Minibinder design against a SIP domain-containing protein

The target is a SIP domain-containing protein from Cytophagales.

Target sequence: MPGVPKRLGDTMDDLLGRSLYRTESKYHFFFGDETSLRLFSSLTHKIHANNQEYFGVLELREACTELPEQAGLMLDVVPRSDIPAGHAIHYVETLHERVWHVWHTAAFYLTGNAHSIKAFRKAILERGVDARNIIVQPYRAEGL

Starting binder: DEERERKLFSAMMRRVYRLAKRSRKELRENGADPSALYGTRAKDMNKEAETEEFDEFLKLLDER

Predicted complex (target, then binder):
């Protein structure tokens, strides 16, 4: 039973956003799914406040395709795949090499399904992302 | 220099956001299949990578 009023805007996702945010990064890249939206809203609010930039991709069910825009998130959507992170990895592979030259230096926030996080992390490491720039936050089990 | 680099990229990101949002709106109004809405920001960002503005941004970025 939390003692903090919900009307103050404090949530677990808001607290996690404060903890995970890499304040010194100019660029932030997001990967996640439907469970990631509140956390990403917290992070992007801070990114905007600091005149930084973000990009990224969400693997979503078809029924959820409009949720990022409805939440004010400037993130791309690809459909969920049977292979963990398969469509999101393909998405990254389709980025122009000059685009990736910039974005591979970003802080990477890998969230949502643990299997997808593992696969996506491996893929971006193979494409030159520094492991120190990767932040992992799996969806939390109920009851914490 | 750093401020110009930041302003150039910010302008590109804002442009990509607006173009992708407009494109998605037009597709919806024309009854396009939801799959046409996937990856639209990446497509616009890839087009930006071929512009002279992106060349200028990269020069500033790589000189640091």
């Amino acid at each position: 039973m939390p003692g903090v009023p919900k009307r103050l805007g404090d949530t677990m996702d808001d607290l996690l956003g404060r903890s995970l945010y890499r304040t010194e990064s100019k660029y932030h890249f997001f990967f996640g799914d439907e469970t990631s939206l509140r956390l990403f809203s917290s992070l992007t609010h801070k990114i905007h406040a600091n005149n930084q930039e973000y990009f990224g991709v969400l693997e979503l069910r078809e029924a959820c395709t409009e949720l990022p825009e409805q939440a004010g998130l400037m993130l791309d959507v690809v459909p969920r795949s049977d292979i963990p992170a398969g469509h999101a990895i393909h998405y990254v592979e389709t980025l122009h090499e000059r685009v990736w030259h910039v974005w591979h230096t970003a802080a990477f926030y890998l969230t949502g399904n643990a299997h997808s996080i593992k696969a996506f992390r491996k893929a971006i490491l193979e494409r030159g992302v520094d492991a120190r720039n990767i932040i992992v936050q799996p969806y939390r089990a109920e009851g914490l | 220099d750093e401020e110009r680099e930041r302003k150039l990229f910010s302008a590109m990101m804002r442009r990509v956001y607006r173009l992708a949002k407009r494109s998605r709106k037009e597709l919806r109004e024309n009854g396009a299949d939801p799959s046409a809405l996937y990856g639209t920001r990446a497509k616009d960002m890839n087009k930006e990578a071929e512009t002279e503005e992106f060349d200028e941004f990269l020069k500033l970025l790589d000189e640091r």

All structures and binding outcomes here are computed predictions rather than measurements.

1. F9Q+K21N+F54V. In the starting binder, the first reference, F9 nestles among target Y27, E53, V102 and W103, K21 grazes E69, and F54 rests against R98 and V102. The predicted loss is large. No reliable binding pose emerges, plausibly because two aromatic anchors disappear together.

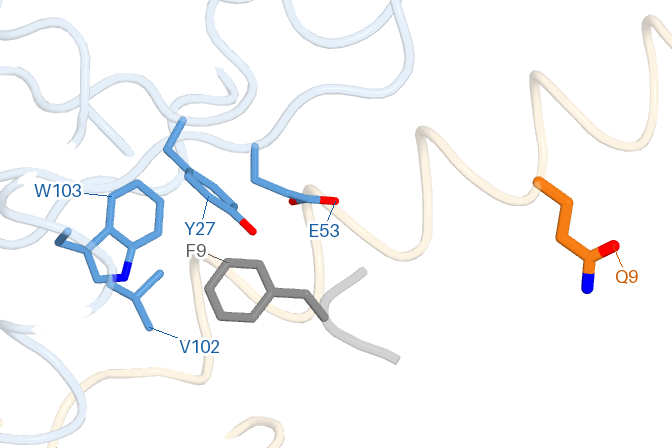
F9Q overlaid on the reference pose near Y27, E53, V102 and W103, with the old side chain gray, the new orange and target residues blue. Each close-up shows one of several predicted models, with close polar atoms joined by dashes; the text counts only contacts that most of the models share.

2. E5V+N46Q+R64E. Binder E5 forms a salt bridge with target K26, which R64 also approaches, while N46 hydrogen-bonds to the target backbone at T94 and H96. These mutations are expected to hurt. The bridge and both hydrogen bonds vanish, probably outweighing any relief from repulsion between R64 and K26.

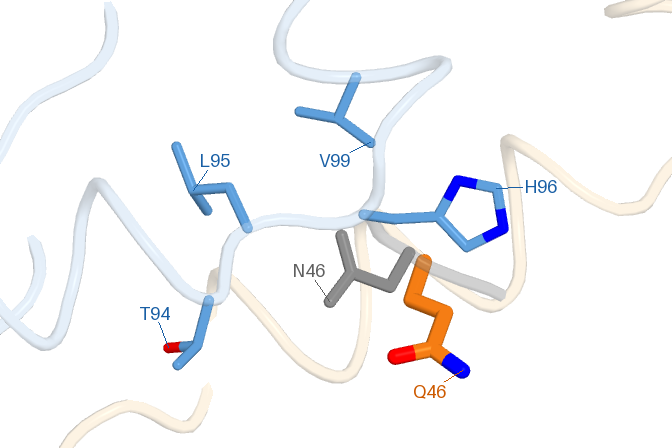
N46Q beside target T94, L95, H96 and V99.

3. T40V+R41I. Both original residues hydrogen-bond through their backbones to target D76, and R41 also lies against target F55, M74 and L75. A predicted gain makes this design the reference. Those contacts persist, and binder Y17 adds a hydrogen bond to the target's Y54 backbone. Isoleucine may suit the hydrophobic patch better than charged arginine, though neither mutation is tested alone.

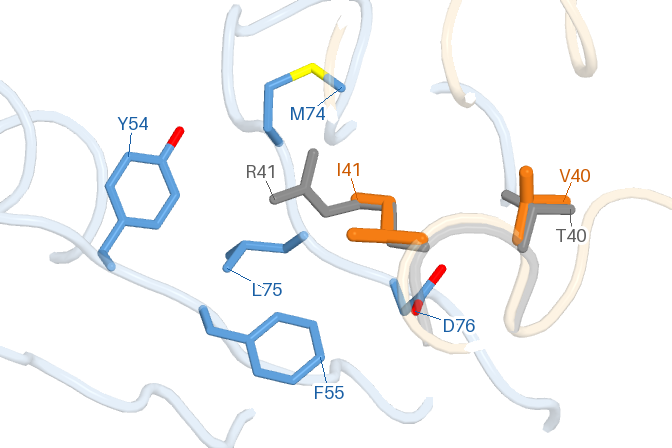
R41I and T40V with target F55, M74, L75 and D76.

4. R24V+D55Q. Binder R24 pairs with target D76 and hydrogen-bonds to the L75 backbone, while binder D55 pairs with target R98. The result is a large predicted loss. The binder cannot be placed with confidence, perhaps because it loses salt bridges on two separate helices.

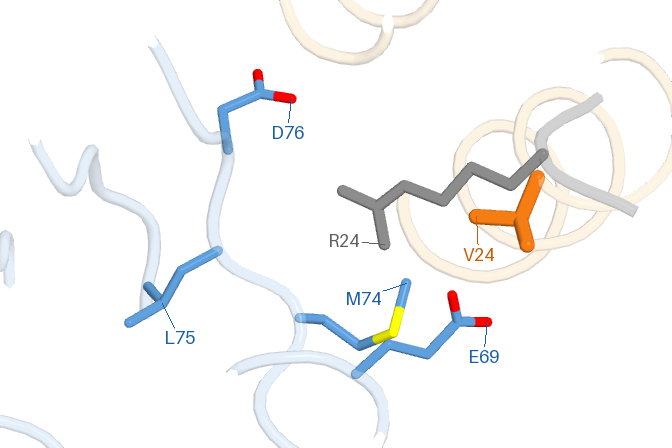
R24V overlaid on the reference pose near target E69, L75 and D76.

5. M13I+K21Q+Y38L. Binder M13 contacts target E53 and W103, K21 brushes E69 and M74, and Y38 covers V77, V78 and P79. The combination is expected to hurt. I13 trades target W103 for M74, and L38 trades V78 for T65, suggesting that these branched side chains fit the original sites less well.

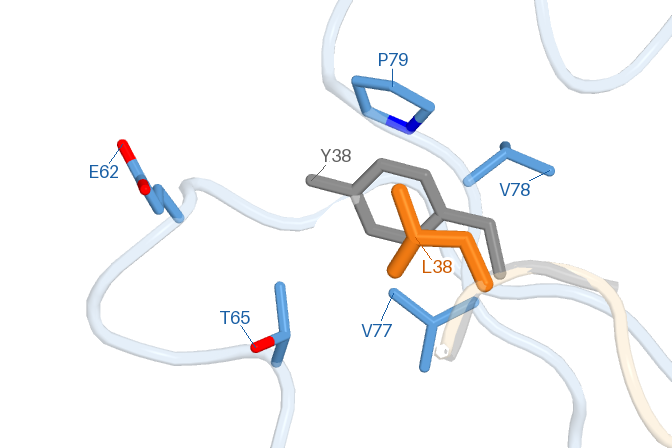
Y38L with target T65, V77, V78 and P79.

6. Y17R+V40D+A42R. Binder Y17 touches target M74 and hydrogen-bonds to the Y54 backbone. The V40 and A42 backbones bond to target D76, and A42 touches Y91. This set is expected to help and is carried forward, with I41, as the reference. R17 adds a hydrogen bond to the target's M74 backbone, while R42 reaches target L95 and bonds to T94. The arginines' reach may explain the gain, despite D40 sitting near the similarly charged target D76.

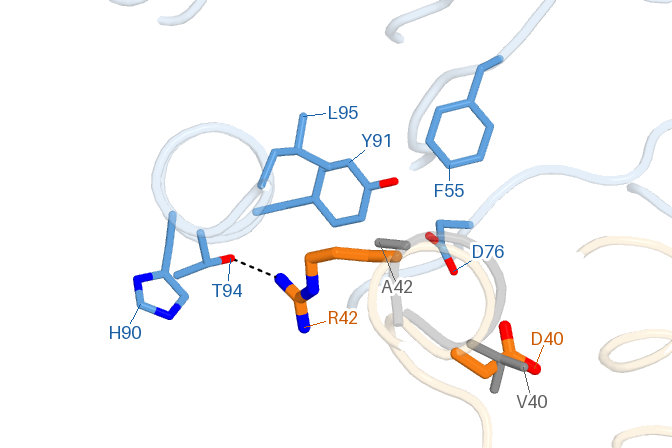
A42R and V40D with target D76, Y91, T94 and L95.

7. M13E+F54I. Binder M13 now sits against target E53, F55 and W103, and F54 leans on R98. A large loss is predicted, with no dependable pose. Placing a carboxylate among aromatic rings and beside an acid is a likely cause, although F54I may contribute.

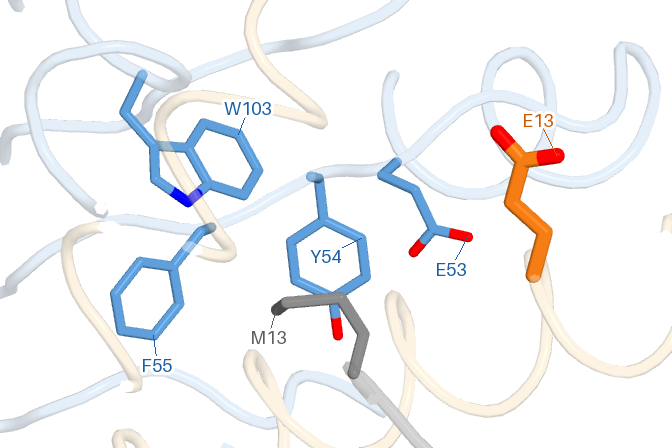
M13E overlaid on the reference pose near target E53, F55 and W103.

8. R24K+Y38H+L61F. Binder R24 links target E69, D76 and the L75 backbone, Y38 spans V77 to P79, and L61 skims K26, H101 and V102. The design shows a predicted loss. K24 pairs with target E66 and E69 but releases D76 and L75, and H38 keeps only P79. F61 settles against target Y27, H101 and V102, apparently without fully compensating.

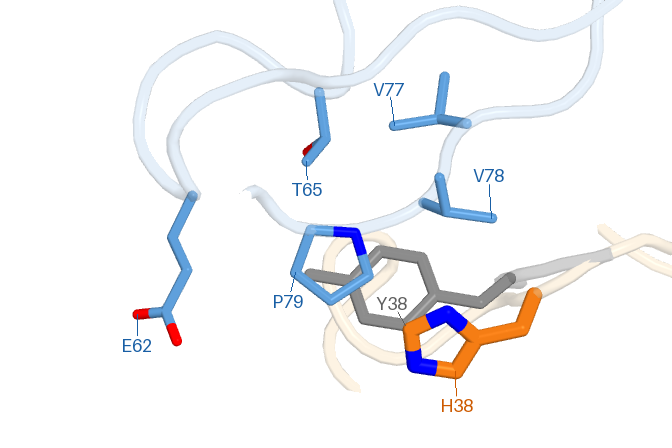
Y38H beside target V77, V78 and P79.

9. Y38T+D40M+R64N. Binder Y38 lies along target V77 to P79, while D40 and R64 face like charges at target D76 and K26. Together the mutations are expected to hurt. M40 retains the backbone bond to D76, but T38 reaches only V77. Losing the ring probably costs more than removing the repulsions returns.

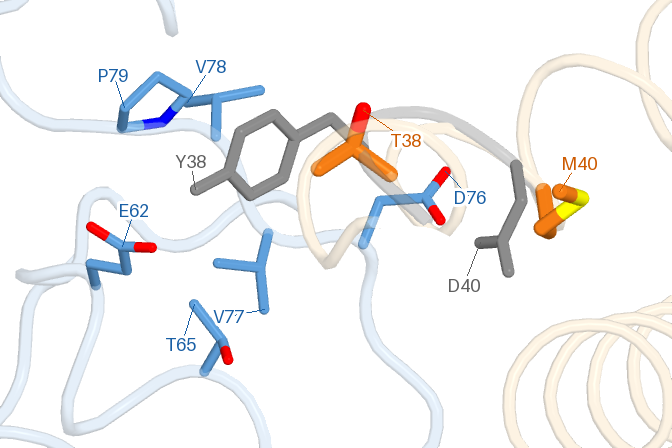
Y38T and D40M with target D76, V77, V78 and P79.

10. E5D+M45I. Binder E5 pairs with target K26, and M45 contacts F55 and V99. The prediction is a loss. D5 seems too short to keep the salt bridge. I45 retains both partners, but binder I41 loses contact with target F55, so altered packing may also matter.

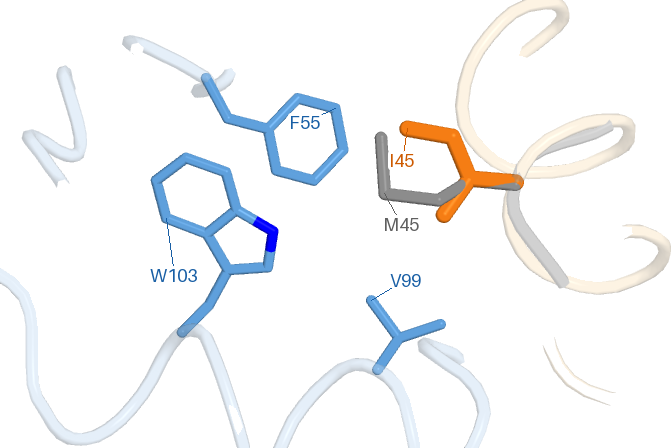
M45I among target F55, V99 and W103.

11. R24K+Y38D+R42A. Binder R24 bridges target E69 and D76, Y38 covers V77 to P79, and R42 lies against Y91, T94 and L95. This design is expected to hurt binding greatly. K24 merely grazes E69, while D38 and A42 retain packing only with V77 and Y91, respectively. Thinning three contact sites at once likely explains the loss.

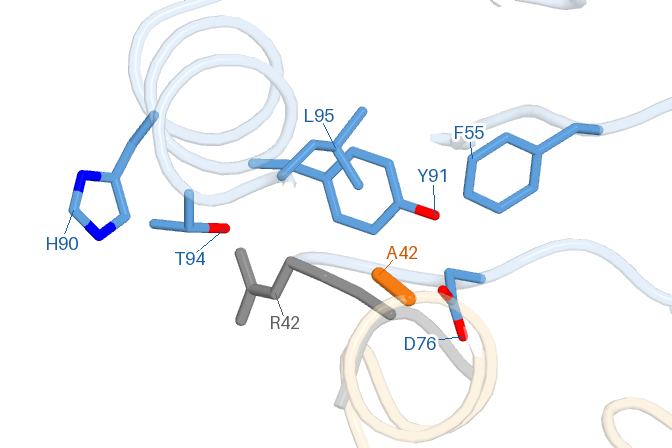
R42A near target D76, Y91, T94 and L95.

12. R24K+Y38H. Binder R24 engages target E69, L75 and D76, and Y38 rests on V77 to P79. Here the predicted loss is large. K24 hardly reaches E69, and H38 holds only P79. Design 8 differs only by L61F and fares less badly, suggesting that F61 offsets some damage in this background.

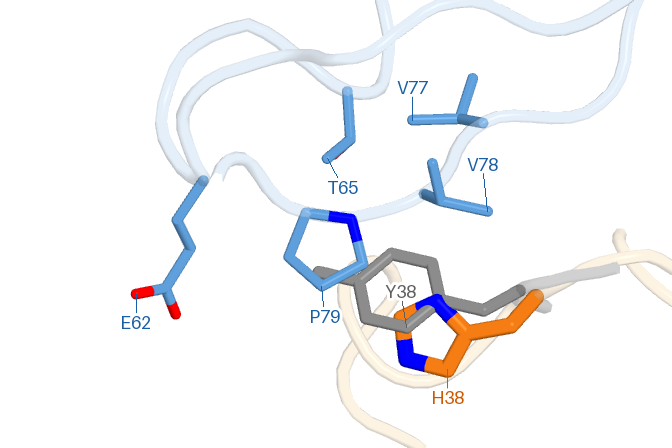
Y38H with target E62, T65 and V77 to P79.

13. D33R+R42H. Binder D33 sits near the similarly charged target E62, and R42 contacts Y91, T94 and L95. The pair is expected to hurt. Yet R33 forms a salt bridge with E62 and H42 keeps arginine's partners, so local contacts do not explain the result. Elsewhere, binder M13 and R28 lose contacts, which may contribute.

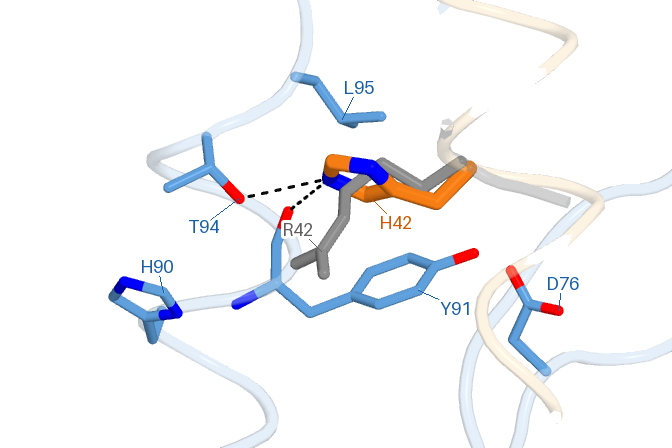
R42H beside target D76, Y91, T94 and L95.

14. M13R+D33K+P34Y. Binder M13 tucks against target E53, F55 and W103, while D33 and P34 adjoin E62. A large predicted loss follows, and the complex has no trustworthy pose. As in design 7, a charge at position 13 may be poorly tolerated, though replacing the loop proline could also disturb the binder.

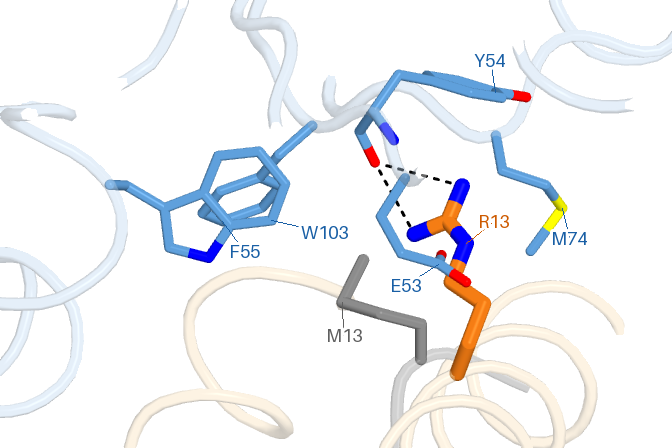
M13R with target E53, F55, M74 and W103.

15. R24K+L58V. Binder R24 holds target E69, D76 and the L75 backbone, and L58 presses against R98. These substitutions are expected to hurt substantially. Both new residues make only glancing contacts. Lysine preserves the charge but probably cannot reproduce arginine's spread of hydrogen bonds, and valine has less reach than leucine.

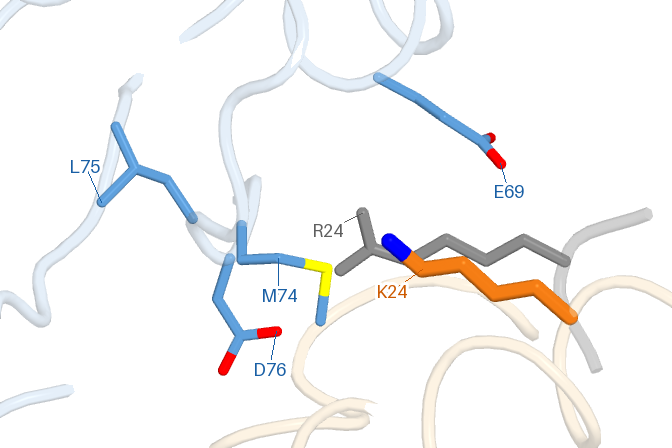
R24K near target E69, M74, L75 and D76.

16. F54W+L61E. Binder F54 contacts target R98, and L61 lightly touches K26, H101 and V102. Predicted binding is essentially unchanged, and the reference stays. W54 adds target V99, V102 and a bond to the R98 backbone, while E61 bonds to H101. Losses elsewhere, including binder R24's salt bridge with target D76, may cancel these additions.

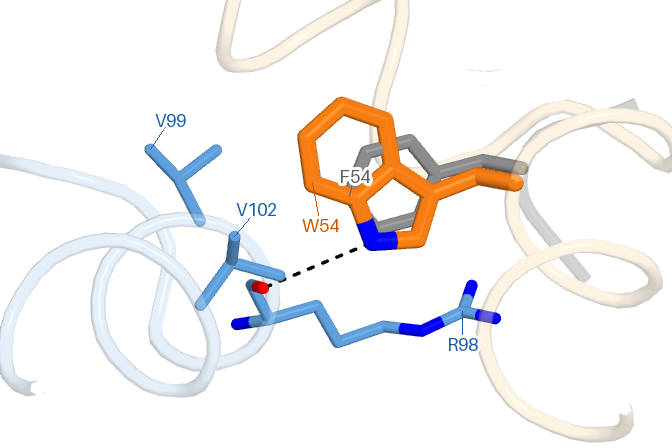
F54W with target R98, V99 and V102.

17. F9N+F54I+D62E. Binder F9 contacts target Y27, E53, V102 and W103, F54 meets R98, and D62 hydrogen-bonds to H101. The predicted loss is large, leaving the binding pose uncertain. As in design 1, removing both phenylalanines probably strips away important hydrophobic packing.

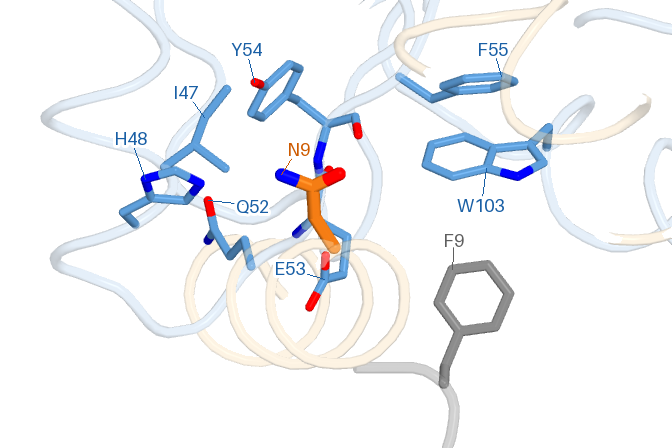
F9N overlaid on the reference pose, with target E53, F55 and W103.

18. F9H+D40K. Binder F9 sits among target Y27, E53, V102 and W103, and the D40 backbone bonds to D76. This pair is expected to hurt. K40 keeps that bond, but H9 loses V102, and binder E5 releases target K26. The smaller, more polar ring may fill the site less well.

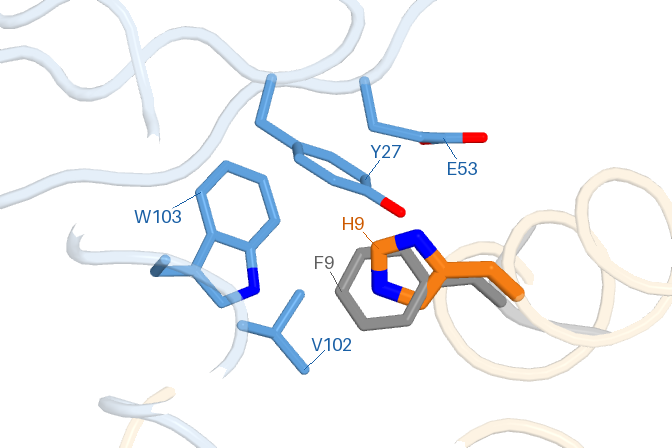
F9H among target Y27, E53, V102 and W103.

Design 6 is the best overall, with a confidently modelled interface and a predicted gain over the start. It carries Y17R+T40D+R41I+A42R.

Final binder: DEERERKLFSAMMRRVRRLAKRSRKELRENGADPSALYGDIRKDMNKEAETEEFDEFLKLLDER

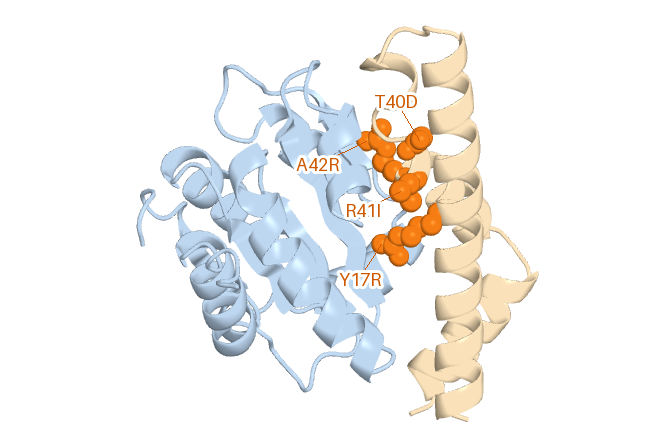
The final complex, with the target pale blue, the binder pale orange and side chains that differ from the start as orange spheres.

The predictions favor hydrophobic binder residues around the target's aromatic surface: F9 against Y27 and W103, and M13, I41 and M45 around F55. They also favor binder Y38 across target V77 to P79, followed by backbone hydrogen bonds from binder positions 39 to 42 to target V77 and D76. The bond from position 40 survives every side chain tried there.

Arginine is favored at binder position 17 for the target's Y54 and M74 backbones, at 24 for E69, L75 and D76, and at 42 for Y91, T94 and L95. Supporting contacts run from binder E5 to target K26, from N46 to the T94 and H96 backbones, and from F54, D55 and L58 to R98. Tryptophan also appears tolerated at binder position 54.

The predictions argue against polar residues at binder position 9, charges at 13, smaller side chains at 38 or 54, and even lysine in place of R24. Because the mutations come in groups, these preferences for individual positions remain inferences.